# Designing a nanobody against YdaS

The target is YdaS, a Cro-superfamily DNA-binding transcriptional regulator from Martelella. All structures and binding effects here come from computation rather than experiment.

Target sequence: MKARLSSKDMLAESRKICLQTGMEYFCTLAKQTAGGPVALAKAIGNVSPQAVSQWKRVPAGRVLQVERIVSISRHDLRPDIYGHHSSELEAE

Starting nanobody: DVQLVESGGGVVQPGGSLRLSCVASGYTSSIYIIGWYRQAPGKEREKVAHISSRGLINYADSAKGRFTISRDESKNTVYLQMNSLRPEDTAAYYCRADTIRGLRAYWGQGTLVTVSS

The two are predicted to dock like this:
Amino acid sequence: MKARLSSKDMLAESRKICLQTGMEYFCTLAKQTAGGPVALAKAIGNVSPQAVSQWKRVPAGRVLQVERIVSISRHDLRPDIYGHHSSELEAE
Amino acid sequence: DVQLVESGGGVVQPGGSLRLSCVASGYTSSIYIIGWYRQAPGKEREKVAHISSRGLINYADSAKGRFTISRDESKNTVYLQMNSLRPEDTAAYYCRADTIRGLRAYWGQGTLVTVSS
């Protein structure tokens, strides 16, 4: 007999996927806004275009630099590190 | 499904000023970044300035101190105030929007700025 995943397990997995998809979208947007992975790598410095192309999320150590380069908020790039924008919270 | 229409280009003398407007329509809520690029004849298109939906602003070095980008969200309009214009600012100026839905960039038709010496 195969064990069934609980509906609670399926919901938790779906929430995890949504968070990863959000960070991946903004990582991709950062590359696009910069003019592609080569252009973004050049603007950052000391990182290869191949490494940037492989990013699924902006690395923690690069978030502030990427924010400055492409004007995508740290709170959108890595909400897992910096939290969500204050305007998305009930209070500041 | 975003449309961008630029206006405000023209001919000015060196030291003059112009204000460019870019009116966005369609699925404007998907726009995360909107701004201005320019292309002089025989040159590559280059960023001038952009502003994000979170209010973050970036200027090219050539624009700093002379150009100001601003946004009126109620009118879906982005402005570029260009002061102290120089002949090297002569170019076609394009509005560009980057969206989060579909991760697509959109361009306007361009507006010509000529700074005659």

Numbering runs sequentially along each chain, without an antibody scheme. The starting design engages YdaS with all three binding loops. In CDR1, Tyr32 lies against the target's hydrophobic Phe26, Leu29 and Ile72. CDR2 follows the target's Ser71–Ser73 loop, while CDR3 rests on the helix carrying target Tyr25. Each round mutates the parent sequence, meaning the best design so far.

1. I33W+L56V+L103I changes three hydrophobic residues: Ile33 touches target Thr33 and Ile72, Leu56 meets target Glu67, Ser71 and Ser73, and Leu103 lies on target Tyr25, Thr28 and Leu29. Predicted affinity is lower than the parent's. The variant has no reliable modelled placement, so contacts cannot explain the loss.

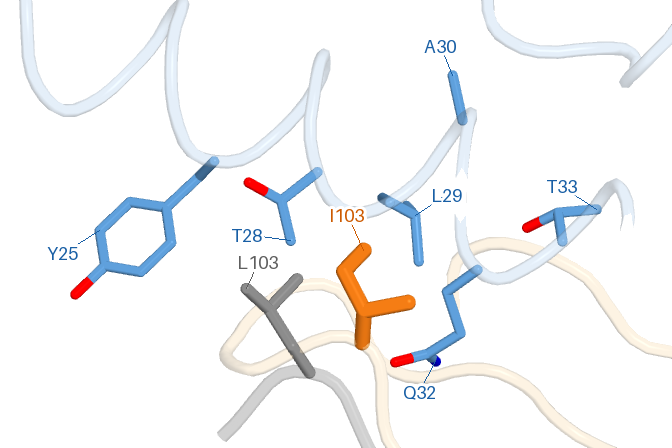
L103I overlaid on the parent's pose near target Tyr25, Thr28 and Leu29, with the old side chain gray, the new one orange and target residues blue. Each close-up shows one of several predicted models, with close polar atoms joined by dashes; the text follows the consensus of the predictions, so the two can differ.

2. H50L+L56N+N58K alters CDR2. Alongside Leu56's packing, His50 hydrogen-bonds to target Ser71 and the Val70 backbone, and Asn58 to the target's Arg68 backbone. This variant is predicted to bind less tightly. Its pose is uncertain, but leucine cannot supply histidine's side-chain hydrogen bonds, which may contribute.

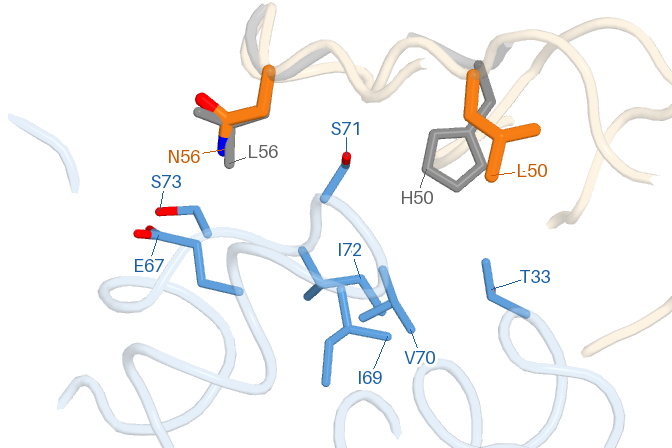
L56N and H50L overlaid on the parent's pose near target Glu67, Val70 and Ser71.

3. I33S+R54E+R104Q replaces Ile33, which contacts target Ile72; Arg54, which forms salt bridges with target Asp76 and Glu88; and Arg104, which grazes target Gln32. The computed change is a decrease in binding. No dependable structure emerges, though a glutamate near two acidic residues could be repelled.

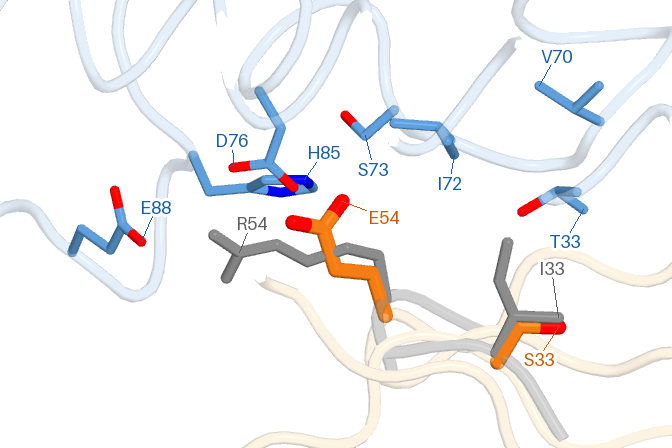
R54E and I33S overlaid on the parent's pose near target Ile72, Asp76 and Glu88.

4. Y32W+R54Y+L56H changes the salt-bridging Arg54, the nearby Leu56, and Tyr32, which supplements its packing with hydrogen bonds to target Asp76 and the Ser73 backbone. When these mutations enter the parent sequence, predicted binding weakens. The geometry is unresolved, so crowding by the new rings is only a possibility.

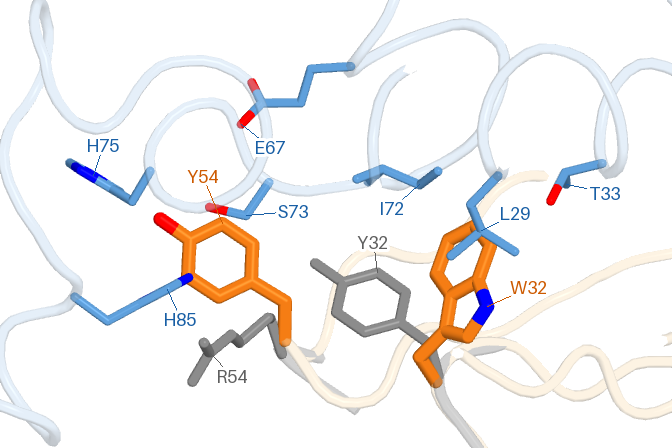
Y32W and R54Y overlaid on the parent's pose near target Leu29, Ile72 and His85.

5. R54Q changes only Arg54, which rests against target Ser73 and His85 while pairing with the two acids. Modelled affinity is lower, and the variant cannot be placed with confidence. Neutral glutamine cannot form salt bridges, suggesting that the charge matters in this parent.

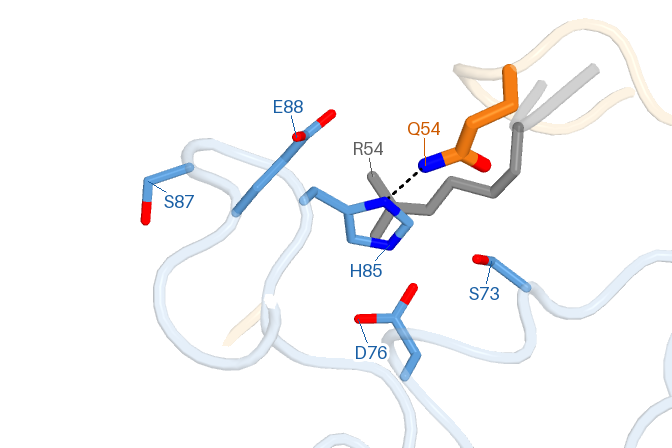
R54Q near target Asp76, His85 and Glu88.

6. H50F+D98V+A105S replaces His50, bonded to target Val70 and Ser71; Asp98, hydrogen-bonded to target Gln32; and Ala105, which brushes that same glutamine. The variant is expected to bind less tightly. No clear pose results, but trading two polar contacts for hydrophobic side chains is a plausible cost.

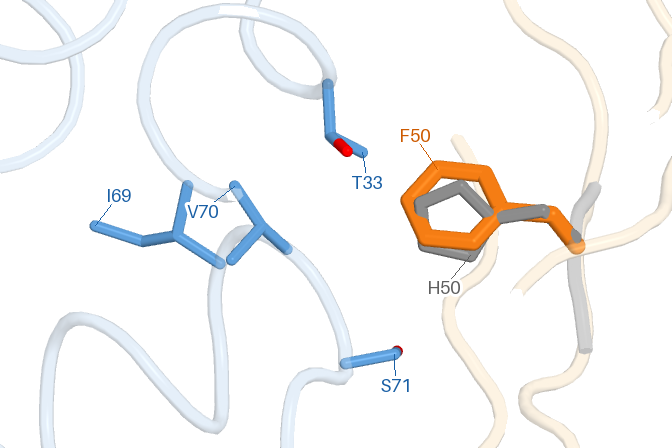
H50F near target Val70 and Ser71.

7. L56W puts tryptophan where leucine lies against target Glu67, Ser71 and Ser73. The predicted effect is a drop in binding. The large, rigid ring may fit poorly against this loop, although there is no trustworthy structure to confirm it.

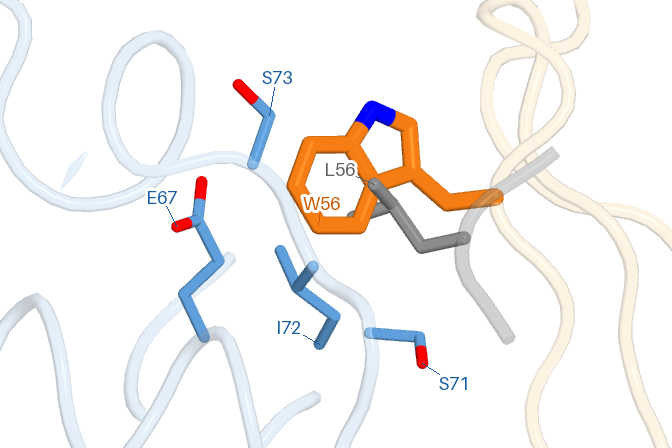
L56W near target Glu67, Ser71 and Ser73.

8. I57Q+N58G+D98Q changes Ile57, which only skims target Ser71, and the residues hydrogen-bonded to target Arg68 and Gln32. With these mutations, computed binding weakens. The new contacts are unknown, but glycine removes a side chain and might also loosen CDR2.

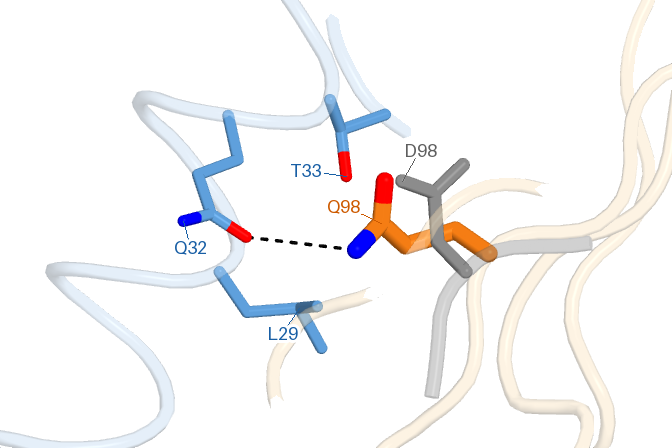
D98Q near target Leu29, Gln32 and Thr33.

9. Y32F+L56I+L103F removes the hydroxyl from Tyr32, a partner of target Asp76, and reshapes the leucines beside target Ser71 and Tyr25. Predicted affinity is lower. Without a settled pose, lost hydrogen bonding cannot be separated from altered packing.

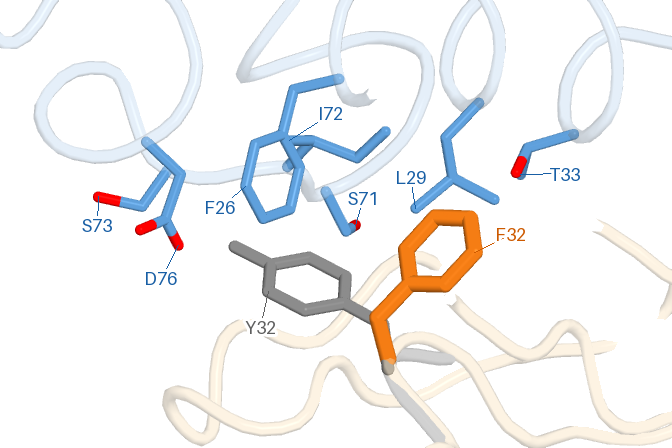
Y32F overlaid on the parent's pose near target Phe26, Ser73 and Asp76.

10. S29F+Y32S+I100V changes Ser29, which has no stable contact; Tyr32, on the target's hydrophobic patch; and Ile100, against target Phe26. The variant is predicted to bind far more tightly and becomes the parent sequence. Ser32 keeps a hydrogen bond to target Asp76, and both it and Val100 touch target Phe26. The nanobody shifts: His50 and the Ile57 backbone make new hydrogen bonds to target Ser71, and Arg54 reaches target His75. His50 gives up its earlier Ser71 bond and its packing against target Val70, while Ile33 leaves target Thr33. Removing tyrosine's bulk may let CDR2 settle differently, but no mutation is tested alone.

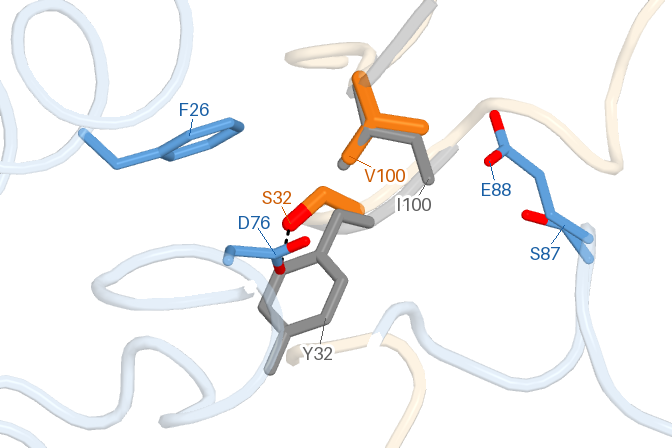
Y32S and I100V near target Phe26 and Asp76, with the old binder overlaid on the new pose.

11. H50T shortens His50, which now leans on target Ser71 and hydrogen-bonds to the target backbone at Val70 and Ser71. The computed change is a large decrease in binding. No reliable pose is found, but threonine is probably too short to preserve those bonds.

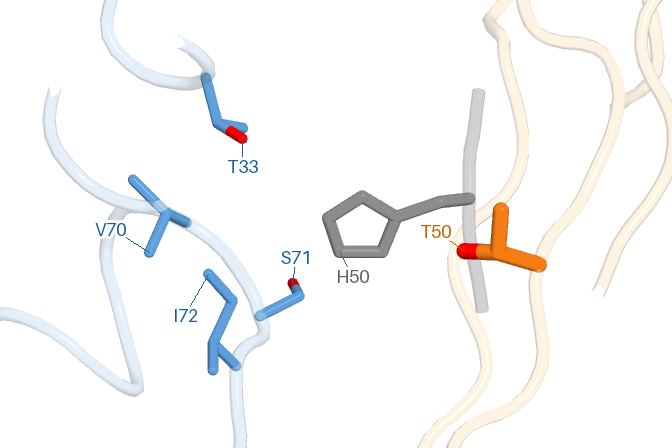
H50T near target Val70, Ser71 and Ile72.

12. F29Q+L56S+R104Q replaces Phe29, without a steady partner; Leu56, against target Glu67 and Ser71; and Arg104, in glancing contact with target Tyr25. When these enter the parent, predicted binding weakens sharply. The placement is uncertain, though lost leucine packing is a reasonable suspect.

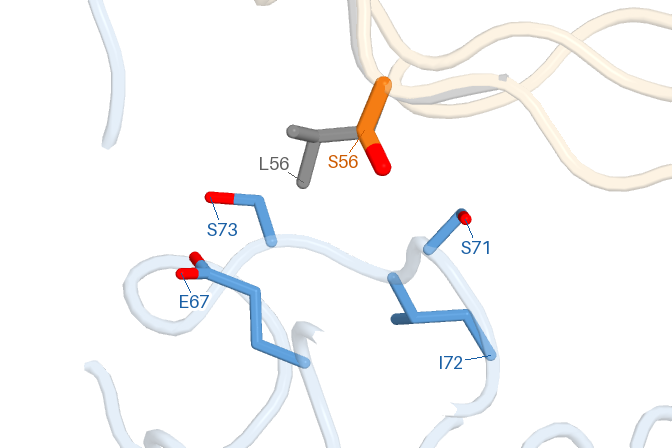
L56S overlaid on the parent's pose near target Glu67 and Ser71.

13. S53W+N58G+L103I changes Ser53, hydrogen-bonded to target His85; Asn58, lightly touching the target around Val70; and Leu103, now on target Thr21, Gly22 and Tyr25. Modelled affinity is far lower. With no convincing structure, the cause remains open.

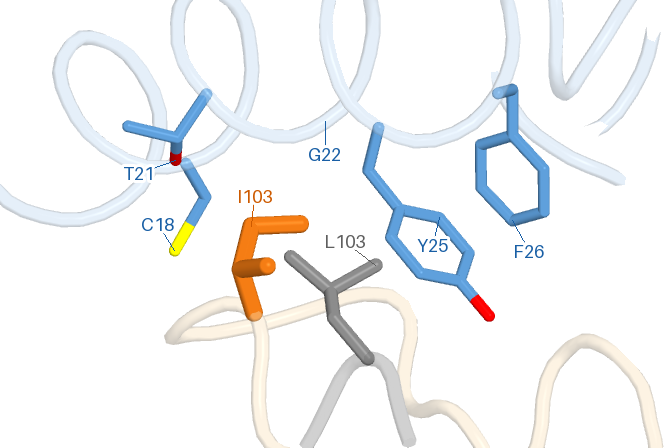
L103I near target Thr21, Gly22 and Tyr25.

14. L103P puts proline in place of that same leucine on the target helix. The variant is predicted to bind more tightly and is carried forward. Pro103 touches the same target residues, Thr21, Gly22 and Tyr25, so contacts alone do not explain the gain. Its compact ring may steady CDR3 in a suitable shape.

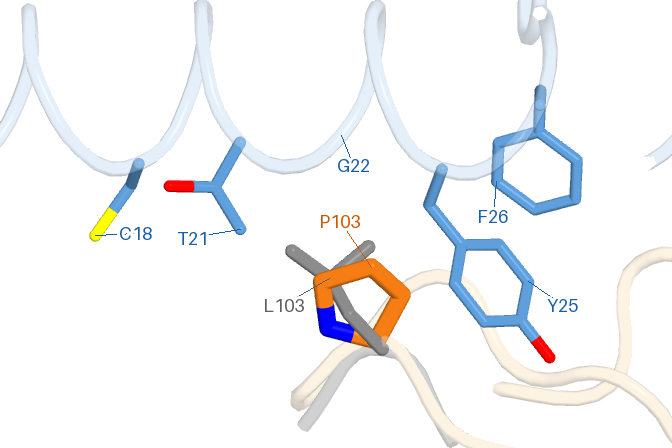
L103P near target Thr21, Gly22 and Tyr25.

15. F29S+S32H+R54Q changes Phe29, which grazes target Ser87; Ser32, which contacts target Phe26 and Asp76; and Arg54, which now simply rests on target His85. Computed binding increases, making this the parent sequence. His32 both hydrogen-bonds to and packs against target Asp76, and Gln54 meets target Ser73 and His85. Ser29 has no stable contact, and Val100 loses target Phe26. Histidine may improve the fit, while R54Q, unfavorable in round 5, may be tolerated because this parent has no salt bridges there to lose.

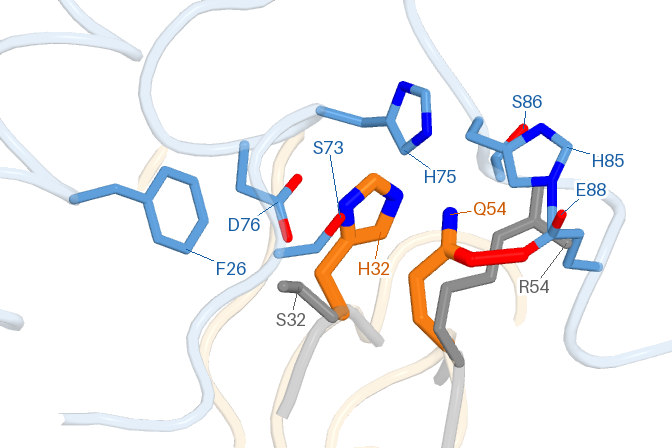
S32H and R54Q near target Ser73, Asp76 and His85.

16. G55E+L56M+A105W replaces Gly55, with no lasting contact; Leu56, on target Glu67, Ser71 and Ser73; and Ala105, whose backbone hydrogen-bonds to target Tyr25. With these mutations, predicted binding weakens and the parent stays. Glu55 finds no partner, Met56 adds target Ile72, and Trp105 touches target Glu13 and Tyr25 without the backbone bond. Losing that bond or glycine's flexibility may outweigh the added packing.

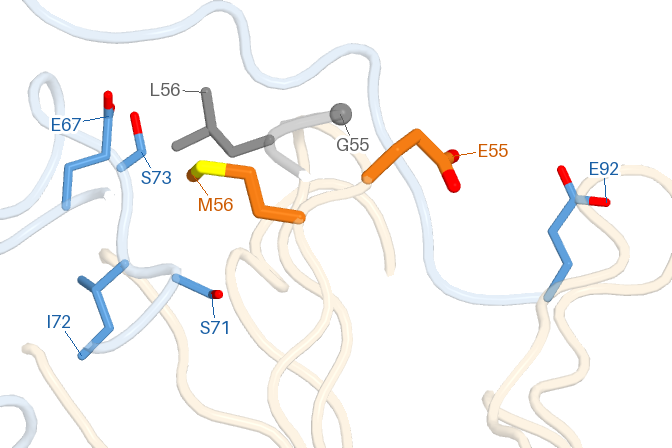
L56M and G55E near target Glu67, Ser71 and Ile72.

The best design comes from round 15 and carries Y32H+R54Q+I100V+L103P relative to the start. It is predicted to bind far better than the starting nanobody, with a confidently modelled interface.

Final sequence: DVQLVESGGGVVQPGGSLRLSCVASGYTSSIHIIGWYRQAPGKEREKVAHISSQGLINYADSAKGRFTISRDESKNTVYLQMNSLRPEDTAAYYCRADTVRGPRAYWGQGTLVTVSS

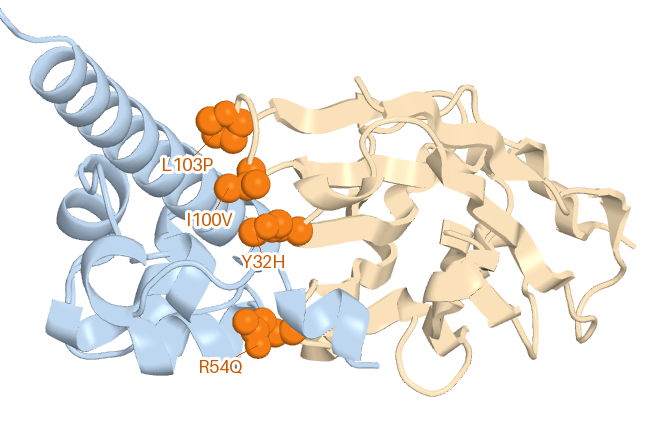
The final complex, with the target pale blue, the binder pale orange and side chains that differ from the start as orange spheres.

So what does YdaS want from a binder? The predictions favor a CDR2 that follows the target around Val70 and Ser71, with hydrogen bonds from His50 and the Ile57 backbone, and packing from Leu56 and Asn58. In CDR1, they favor a hydrogen-bonding residue smaller than tyrosine at position 32, facing target Asp76, although that evidence comes from combined mutations. Hydrophobic Ile33 covers target Phe26 and Ile72. In CDR3, compact Pro103 suits the target helix, while Asp98 and the backbone of Arg104 and Ala105 hydrogen-bond to target Tyr25.

The predictions argue against replacing His50 or Leu56: every variant that does so fares worse, though only H50T and L56W isolate the effect. They also discourage removing Arg54's charge while it forms salt bridges, or adding bulk simply to touch more of the target.